Residue-by-residue changes to a nanobody against a glycoside hydrolase family 13 N-terminal domain-containing protein

The target is a glycoside hydrolase family 13 N-terminal domain-containing protein from Actinomycetes, possibly just one domain of it.

Target sequence: MSDTRPGDPYLLGATWDGQGTNFAVYSSAGAYGGEVVLYLFDDNGRETRVPLAVDCDIWHARVPDVGPGQRYGFRASGPYD

Starting nanobody (both chains are numbered sequentially): QVQLVESGGGLVQAGGSLRLSCAASGFTVSDYYMRWYRQAPGKEREWVAAISSGRGYTYYADSVKGRFTISRDNAKNTVYLQMNSLKPEDTAVYYCNVDILTYGYPGNSYWGQGTQVTVSA

Structure prediction before any mutation:
């Protein structure tokens, strides 16, 4: 059982397919222990954080029911302490 | 309830090998970015290796590249760190780490209690 939603790492950026959006971004943060996370923002500025899979420094996910007009961003978290 | 339990540490001579285990509960390891850190006495904790969700792409700190291998067994919900060609500089407490991000709150970082690795000259 898996609700994992890996994306297509070849579709860089945000790509709407009519039922969901593919997100893929290049970042070398993993080489320094970092993790890239997708943030989705609603109209009230509340955020949902979506963990990403990574393949060769391309961080990706497909998120169902997310389409045009959705505000989003990527942030890299580094190791703390 | 999220829990990480490290094991497999011990005393080994330089040039030897050890395999560390991180048994996870309360979440599925293949859904998250899992990391190993280490902390030597009197030093700051340093990142060692990471394994991605999904297919399990891996990253390593420069100091361990070619000697350490991170892996996981999804059936056992366990992450491993195979340590070969050990050096006295690898002596540290080794910690497994995950950030659980589905809460929408920052700072949900989970750590195990650590397992001691001691490499004698």
């Amino acid at each position: 059982m898996s609700d994992t939603r890996p994306g297509d790492p070849y579709l860089l950026g945000a790509t709407w397919d009519g039922q969901g959006t593919n997100f893929a971004v290049y970042s070398s943060a993993g080489a320094y222990g970092g993790e890239v996370v997708l943030y989705l923002f609603d109209d009230n500025g509340r955020e949902t954080r979506v963990p990403l899979a990574v393949d060769c420094d391309i961080w990706h996910a497909r998120v169902p029911d997310v389409g045009p007009g959705q505000r989003y961003g990527f942030r890299a978290s580094g190791p703390y302490d | 309830q999220v829990q990480l339990v490290e094991s497999g540490g011990g005393l080994v001579q330089a040039g030897g090998s050890l395999r560390l285990s991180c048994a996870a509960s309360g979440f599925t390891v293949s859904d998250y970015y899992m990391r190993w850190y280490r902390q030597a006495p009197g030093k700051e904790r340093e990142w060692v290796a990471a394994i991605s969700s999904g297919r399990g792409y891996t990253y390593y700190a420069d100091s361990v590249k070619g000697r350490f291998t991170i892996s996981r067994d999804n059936a056992k919900n366990t992450v491993y760190l195979q340590m070969n060609s050990l050096k006295p500089e690898d002596t540290a407490v080794y910690y497994c780490n995950v950030d659980i991000l589905t809460y929408g709150y920052p700072g949900n970082s989970y750590w195990g209690q650590g397992t001691q690795v001691t490499v004698s000259a």

All structures and binding effects below were computed, and none was measured.

The first mutant was S53I, in the binder's CDR2, where serine only grazed target L52 and A53. The predicted outcome was a gain of affinity, and it became the incumbent. I53 packed against target P51, L52 and A53, and binder framework residue Y37 picked up a hydrogen bond to the target's P79 backbone. A larger, greasier side chain probably suited this nonpolar patch.

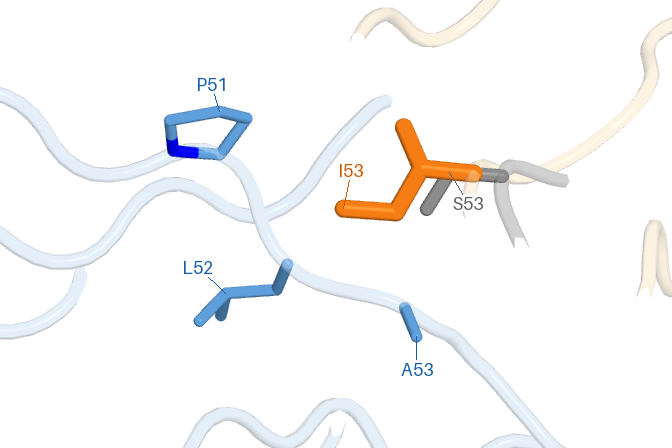
S53I beside target P51, L52 and A53, with the old side chain gray, the new one orange and target residues blue. Throughout, dashed lines are the polar contacts of just the one model drawn; the text counts only contacts that most of the models share.

D31E lengthened a CDR1 aspartate that just brushed target P51. Predicted binding held about level, so the incumbent stayed. E31 found no lasting partner, and a new contact between binder Y105 and target E47 brought no evident benefit.

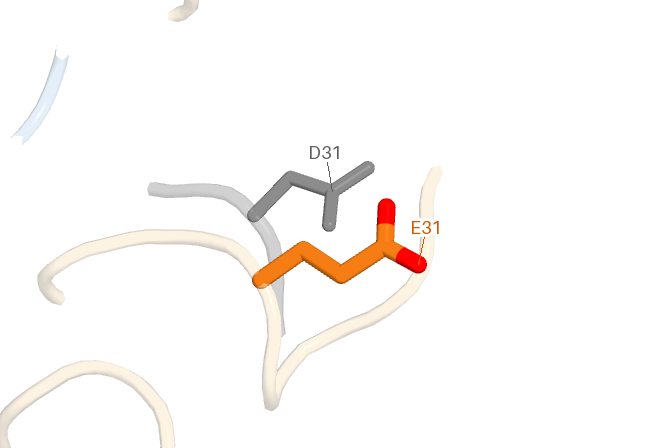
D31E, with no target residue near enough to draw.

Y33S replaced a CDR1 tyrosine that hydrogen-bonded to the target's G34 backbone and lay against G34, E35 and W59. There was reason to expect far weaker binding, and no reliable docked structure emerged. Serine keeps a hydroxyl but has neither the reach nor the ring, so it presumably could not do either job.

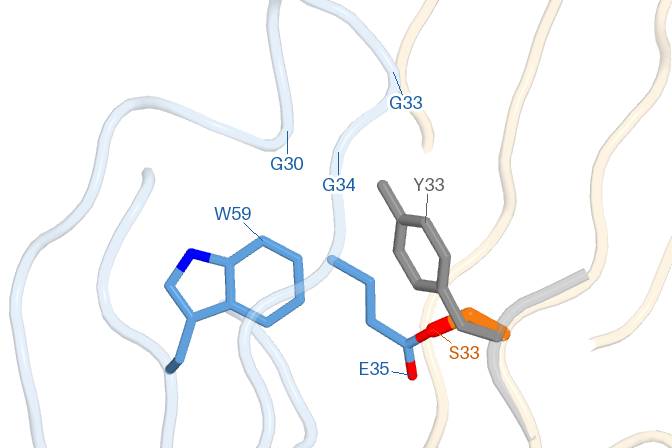
Y33S, overlaid on the incumbent's pose, with target G34, E35 and W59.

Y33W+S52P+T102L+Y105H changed that same tyrosine, along with CDR2's S52, which hydrogen-bonded to the target's V54 backbone. In CDR3, T102 had no regular partner and Y105 skimmed target R49. The prediction was a large loss of affinity, with no trustworthy binding mode. Tryptophan may fit poorly and proline cannot donate a hydrogen bond, but the blame could not be apportioned.

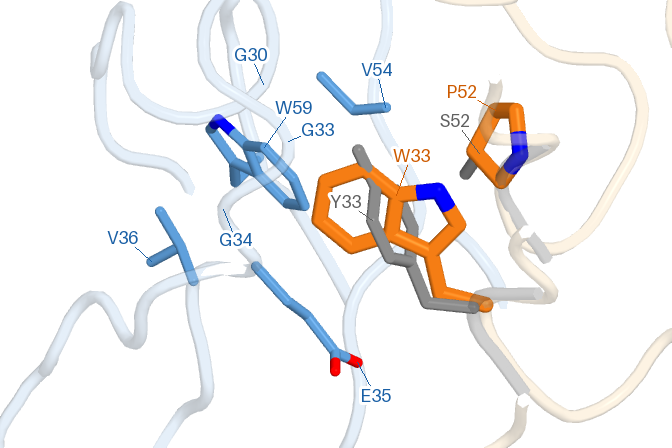
Y33W and S52P near target G34, E35, V54 and W59.

Y33I+L101P+Y103K+Y105T paired another replacement of Y33 with changes along CDR3. There L101 rested on target V37, R49 and P51, Y103 lay along R46, E47 and T48, and Y105 sat at the edge of R49. Modelled binding worsened sharply, and the placement became uncertain. Losing the ring at 33 might have sufficed, though proline could also have distorted CDR3.

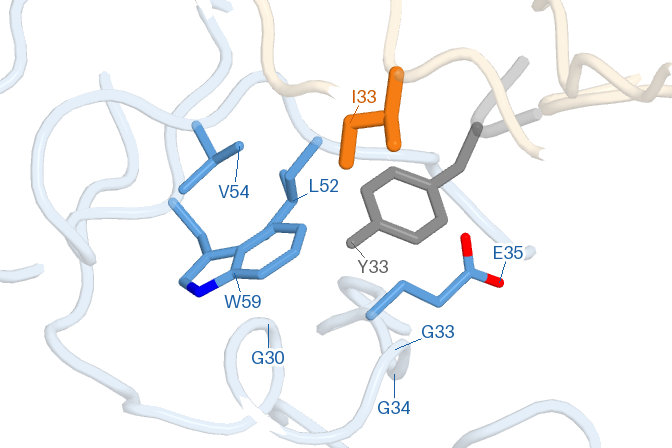
Y33I near target G34, E35 and W59.

I53L+R55T+Y103N+Y105Q altered both of those CDR3 tyrosines, plus I53 on the target's P51–A53 patch and CDR2's R55, which formed a salt bridge with target D55. This mutant was expected to bind more strongly and became the incumbent. L53 covered the same patch, while T55 packed on target D55 and hydrogen-bonded to the V54 backbone. N103 touched target T48 and bonded to the R49 backbone, and Q105 made a backbone hydrogen bond with R49. The new hydrogen bonds may have outweighed the lost salt bridge, though no individual replacement could be credited.

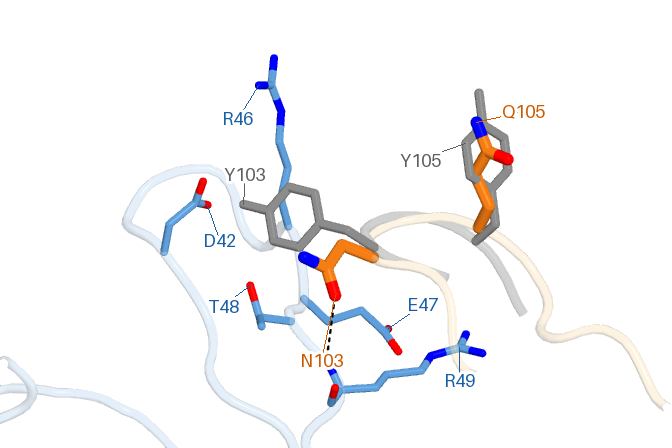
Y103N and Y105Q beside target R46, E47, T48 and R49.

D31Y+Y32L+Y33L+G54S again removed Y33 from target G34, E35 and W59. Binder D31 had scarcely reached target P51, and binder Y32 and G54 had no persistent contacts. The computed result was a large loss of affinity, without a dependable pose. Y33L was the natural suspect, since leucine has neither ring nor hydroxyl, but it was not tested alone.

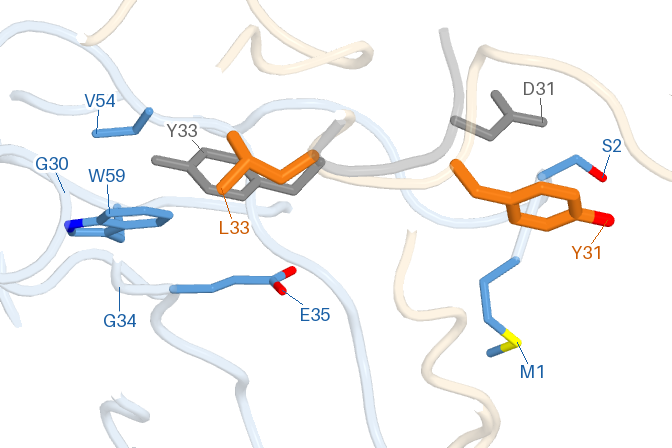
Y33L and D31Y, overlaid on the incumbent's pose, with target M1, G34, E35 and W59.

S52T+G107D changed the serine bonded to the target's V54 backbone and a CDR3 glycine on the fringe of target R49. Predicted binding worsened, so the incumbent stayed. D107 formed a salt bridge with R49, and binder Y33 and Y59 added packing on target G34 and W59, respectively. However, T52 pressed on V54 without the hydrogen bond, binder T55 came off target D55, and Y59 lost its bond to the target's D57 backbone. Threonine's extra methyl may have nudged CDR2 out of place, although a cost from D107 could not be excluded.

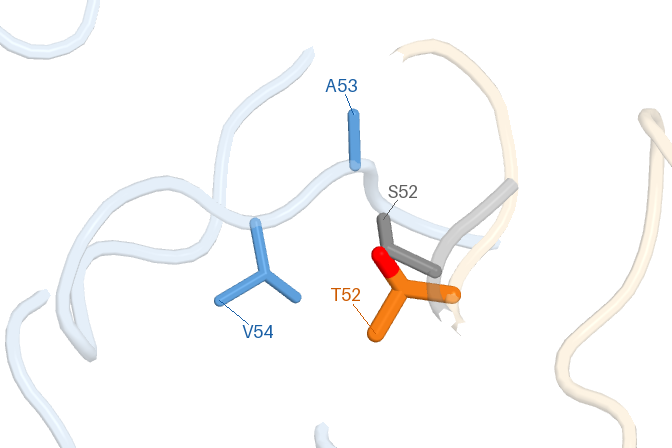
S52T beside target A53 and V54.

Y33G+N103L stripped away the side chain facing target G34, E35 and W59, and replaced the asparagine that touched target T48 and bonded to the R49 backbone. There was reason to expect much weaker binding, and the model could not place the binder with confidence. Given Y33S, the missing tyrosine was probably explanation enough, so little was learned about leucine at 103.

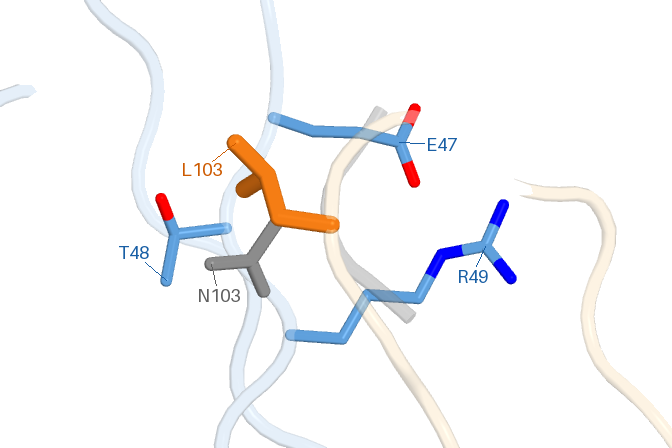
N103L, overlaid on the incumbent's pose, with target E47, T48 and R49.

Y32W+N103Q enlarged a CDR1 tyrosine with no stable target contact and lengthened that same asparagine at target T48 and R49. The predicted outcome was a gain of affinity, making this the new incumbent. W32 reached target P51, while Q103 kept the T48 contact but gave up the hydrogen bond. Aromatic rings pack well against proline, which makes W32 a plausible source of the gain, though the replacements were never separated.

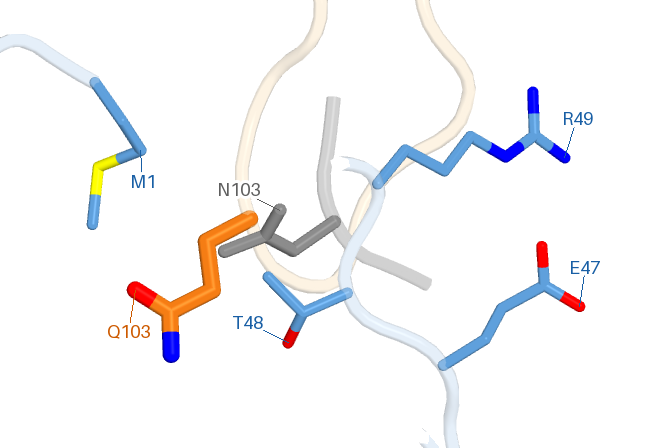
N103Q beside target E47, T48 and R49.

G104L added a side chain to a CDR3 glycine that lightly touched target E47. Modelled binding was essentially unchanged, and the replacement was not kept. Leucine made no consistent contact, apparently having nothing to bury itself against.

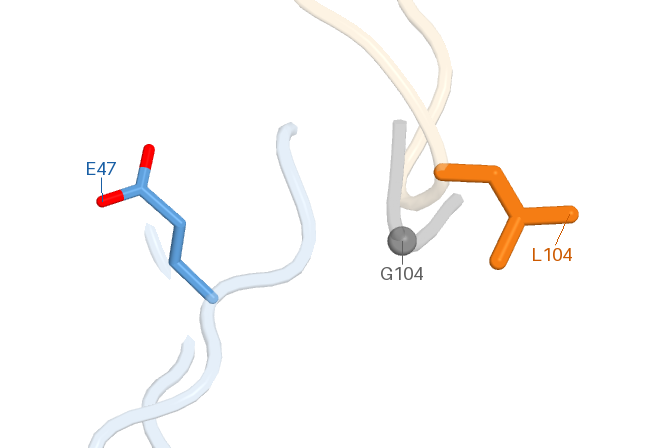
G104L near target E47.

L53P replaced the leucine covering target P51, L52 and A53. Binding was expected to be far weaker, and no convincing complex formed in the model. Isoleucine and leucine had both suited this site, so being nonpolar seemed insufficient. Proline reaches less far and restricts the backbone, which may have bent CDR2.

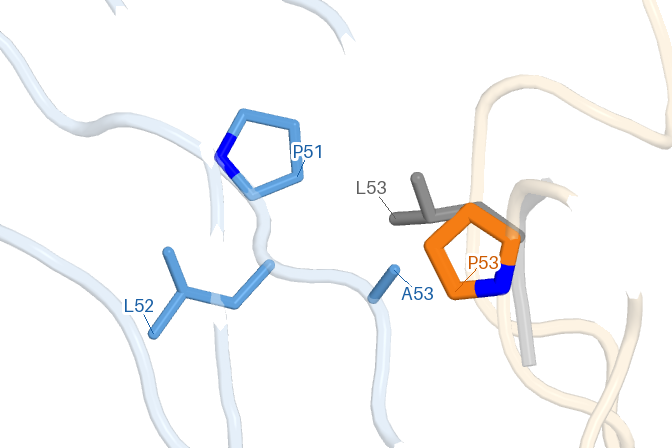
L53P, overlaid on the incumbent's pose, with target P51, L52 and A53.

Y33H+T55L+Y59H+G104W changed Y33 at target G34, E35 and W59, T55 at target V54 and D55, and G104 near target E47. It also replaced CDR2's Y59, which packed on target G30, A31 and V54 and hydrogen-bonded to both the side chain and backbone of D57. The prediction was a severe loss of affinity, with the docking left unresolved. Histidine is shorter than tyrosine and leucine lacks threonine's hydroxyl, so several interactions may have failed together.

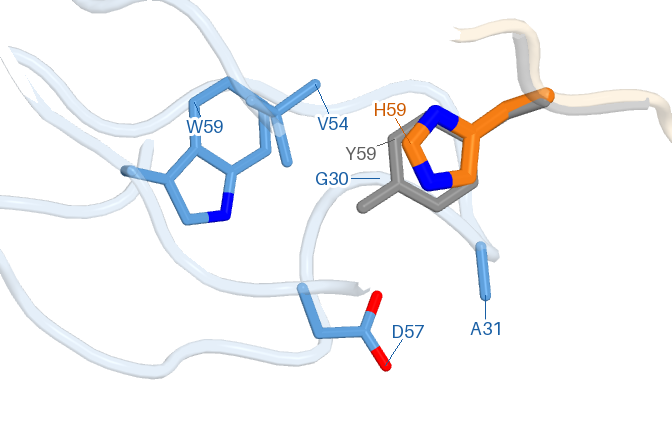
Y59H near target G30, A31, V54 and D57.

R35I replaced a CDR1 arginine that hydrogen-bonded to the target's G33 backbone. Predicted binding deteriorated greatly, leaving no credible pose. A short hydrocarbon side chain cannot supply that bond, which suggested that the target's glycine-rich loop needs a long donor here.

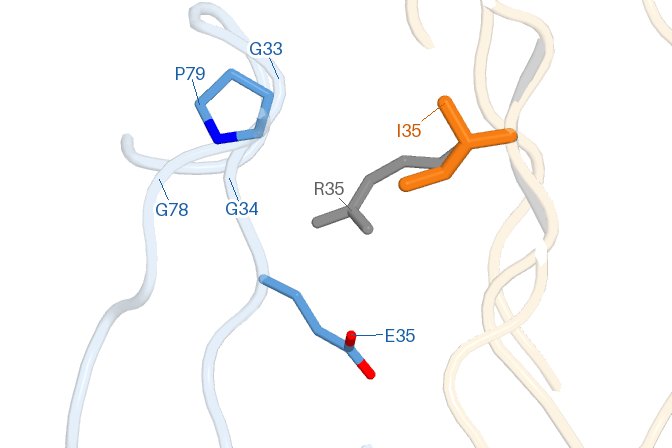
R35I, overlaid on the incumbent's pose, with target G33, G34, E35 and P79.

Y57W swapped the CDR2 ring lying across target V54, D55 and C56. There was reason to expect neither stronger nor weaker binding, and the incumbent kept its tyrosine. Tryptophan covered the same residues, so a flat aromatic face seemed to matter more than the hydroxyl or extra size.

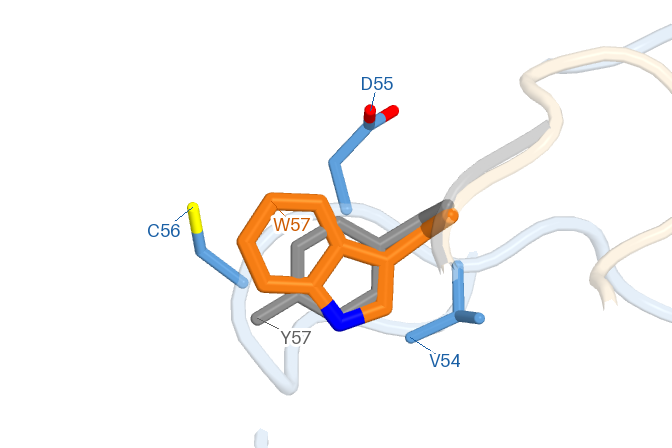
Y57W against target V54, D55 and C56.

Y33R+Y57W+Y59R+G107T repeated that swap, changed G107 near target R49, and put arginines in place of Y33 (at target G34, E35 and W59) and Y59 (at target G30, A31, V54 and D57). The computed outcome was a large loss of affinity. R33 kept the G34 bond and W59 contact but left E35. R59 held G30 and A31 and formed a salt bridge with D57, but lost V54 and the D57 backbone bond. Binder T102, Q105 and T107 gained hydrogen bonds with target R49, and T55 touched target P6, while framework W47 lost target P79 and Y80. Since Y57W alone was neutral, the arginines were the likelier cause, their charge perhaps a poor exchange for ring packing.

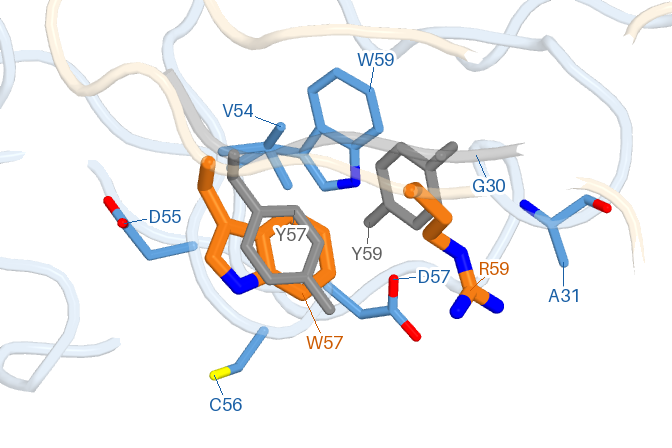
Y59R and Y57W near target G30, A31, V54, D55, C56 and D57.

Y57I put a branched aliphatic side chain in place of the ring on target V54, D55 and C56. Predicted binding worsened drastically, and the binder shifted position. I57 had no settled contact, binder S52 and T55 lost their bonds to the target's V54 backbone, and Y59 came off V54. With tryptophan tolerated, this suggested that a broad ring at 57 keeps the rest of CDR2 seated.

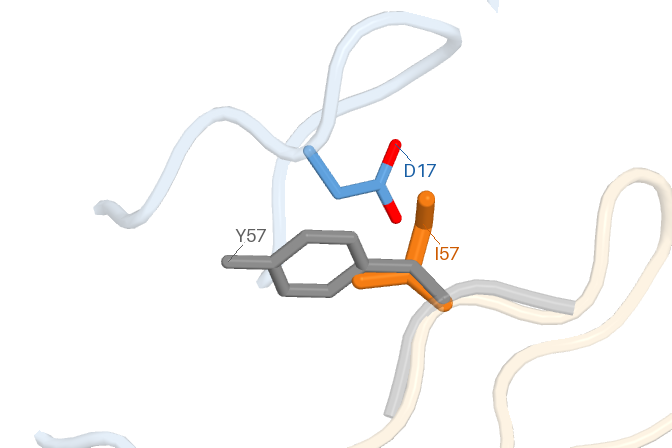
Y57I, with the earlier binder overlaid on the new pose and target D17 drawn.

The best design overall was therefore the incumbent from Y32W+N103Q, which carried Y32W+S53L+R55T+Y103Q+Y105Q relative to the start. It was predicted to bind far better than the starting nanobody, with a confidently modelled interface.

Final sequence: QVQLVESGGGLVQAGGSLRLSCAASGFTVSDWYMRWYRQAPGKEREWVAAISLGTGYTYYADSVKGRFTISRDNAKNTVYLQMNSLKPEDTAVYYCNVDILTQGQPGNSYWGQGTQVTVSA

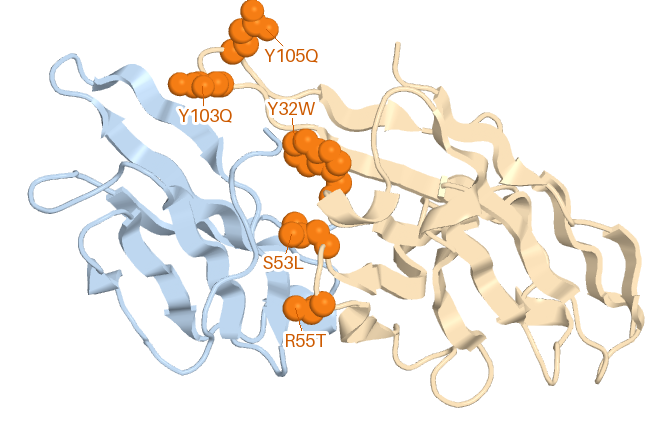
The final complex, with the target pale blue, the binder pale orange and side chains that differ from the start as orange spheres.

For this target, the predictions favored keeping binder Y33 and R35, which hydrogen-bonded to the backbone of target G34 and G33. In CDR2 they favored leucine or isoleucine at 53 on target P51–A53 and an aromatic ring at 57 across V54–C56. Small hydroxyl residues, S52 and T55, served the target's V54 backbone, and Y59 combined packing with hydrogen bonds to target D57, although those preferences came from combined replacements. So did the support for W32 on target P51 and for the glutamines at 103 and 105. Binder L101 on target V37, R49 and P51, and framework Y37 and W47 around target P79 and Y80, completed the interface but were never varied alone.

The predictions argued against replacing Y33, putting isoleucine at 35 or 57, or putting proline at 53. The larger side chains tried alone at 31 and 104 added nothing, and mutants that gained salt bridges while losing backbone hydrogen bonds fared worse. Overall, the models favored close packing and hydrogen bonds to the target's exposed backbone over added charge pairs.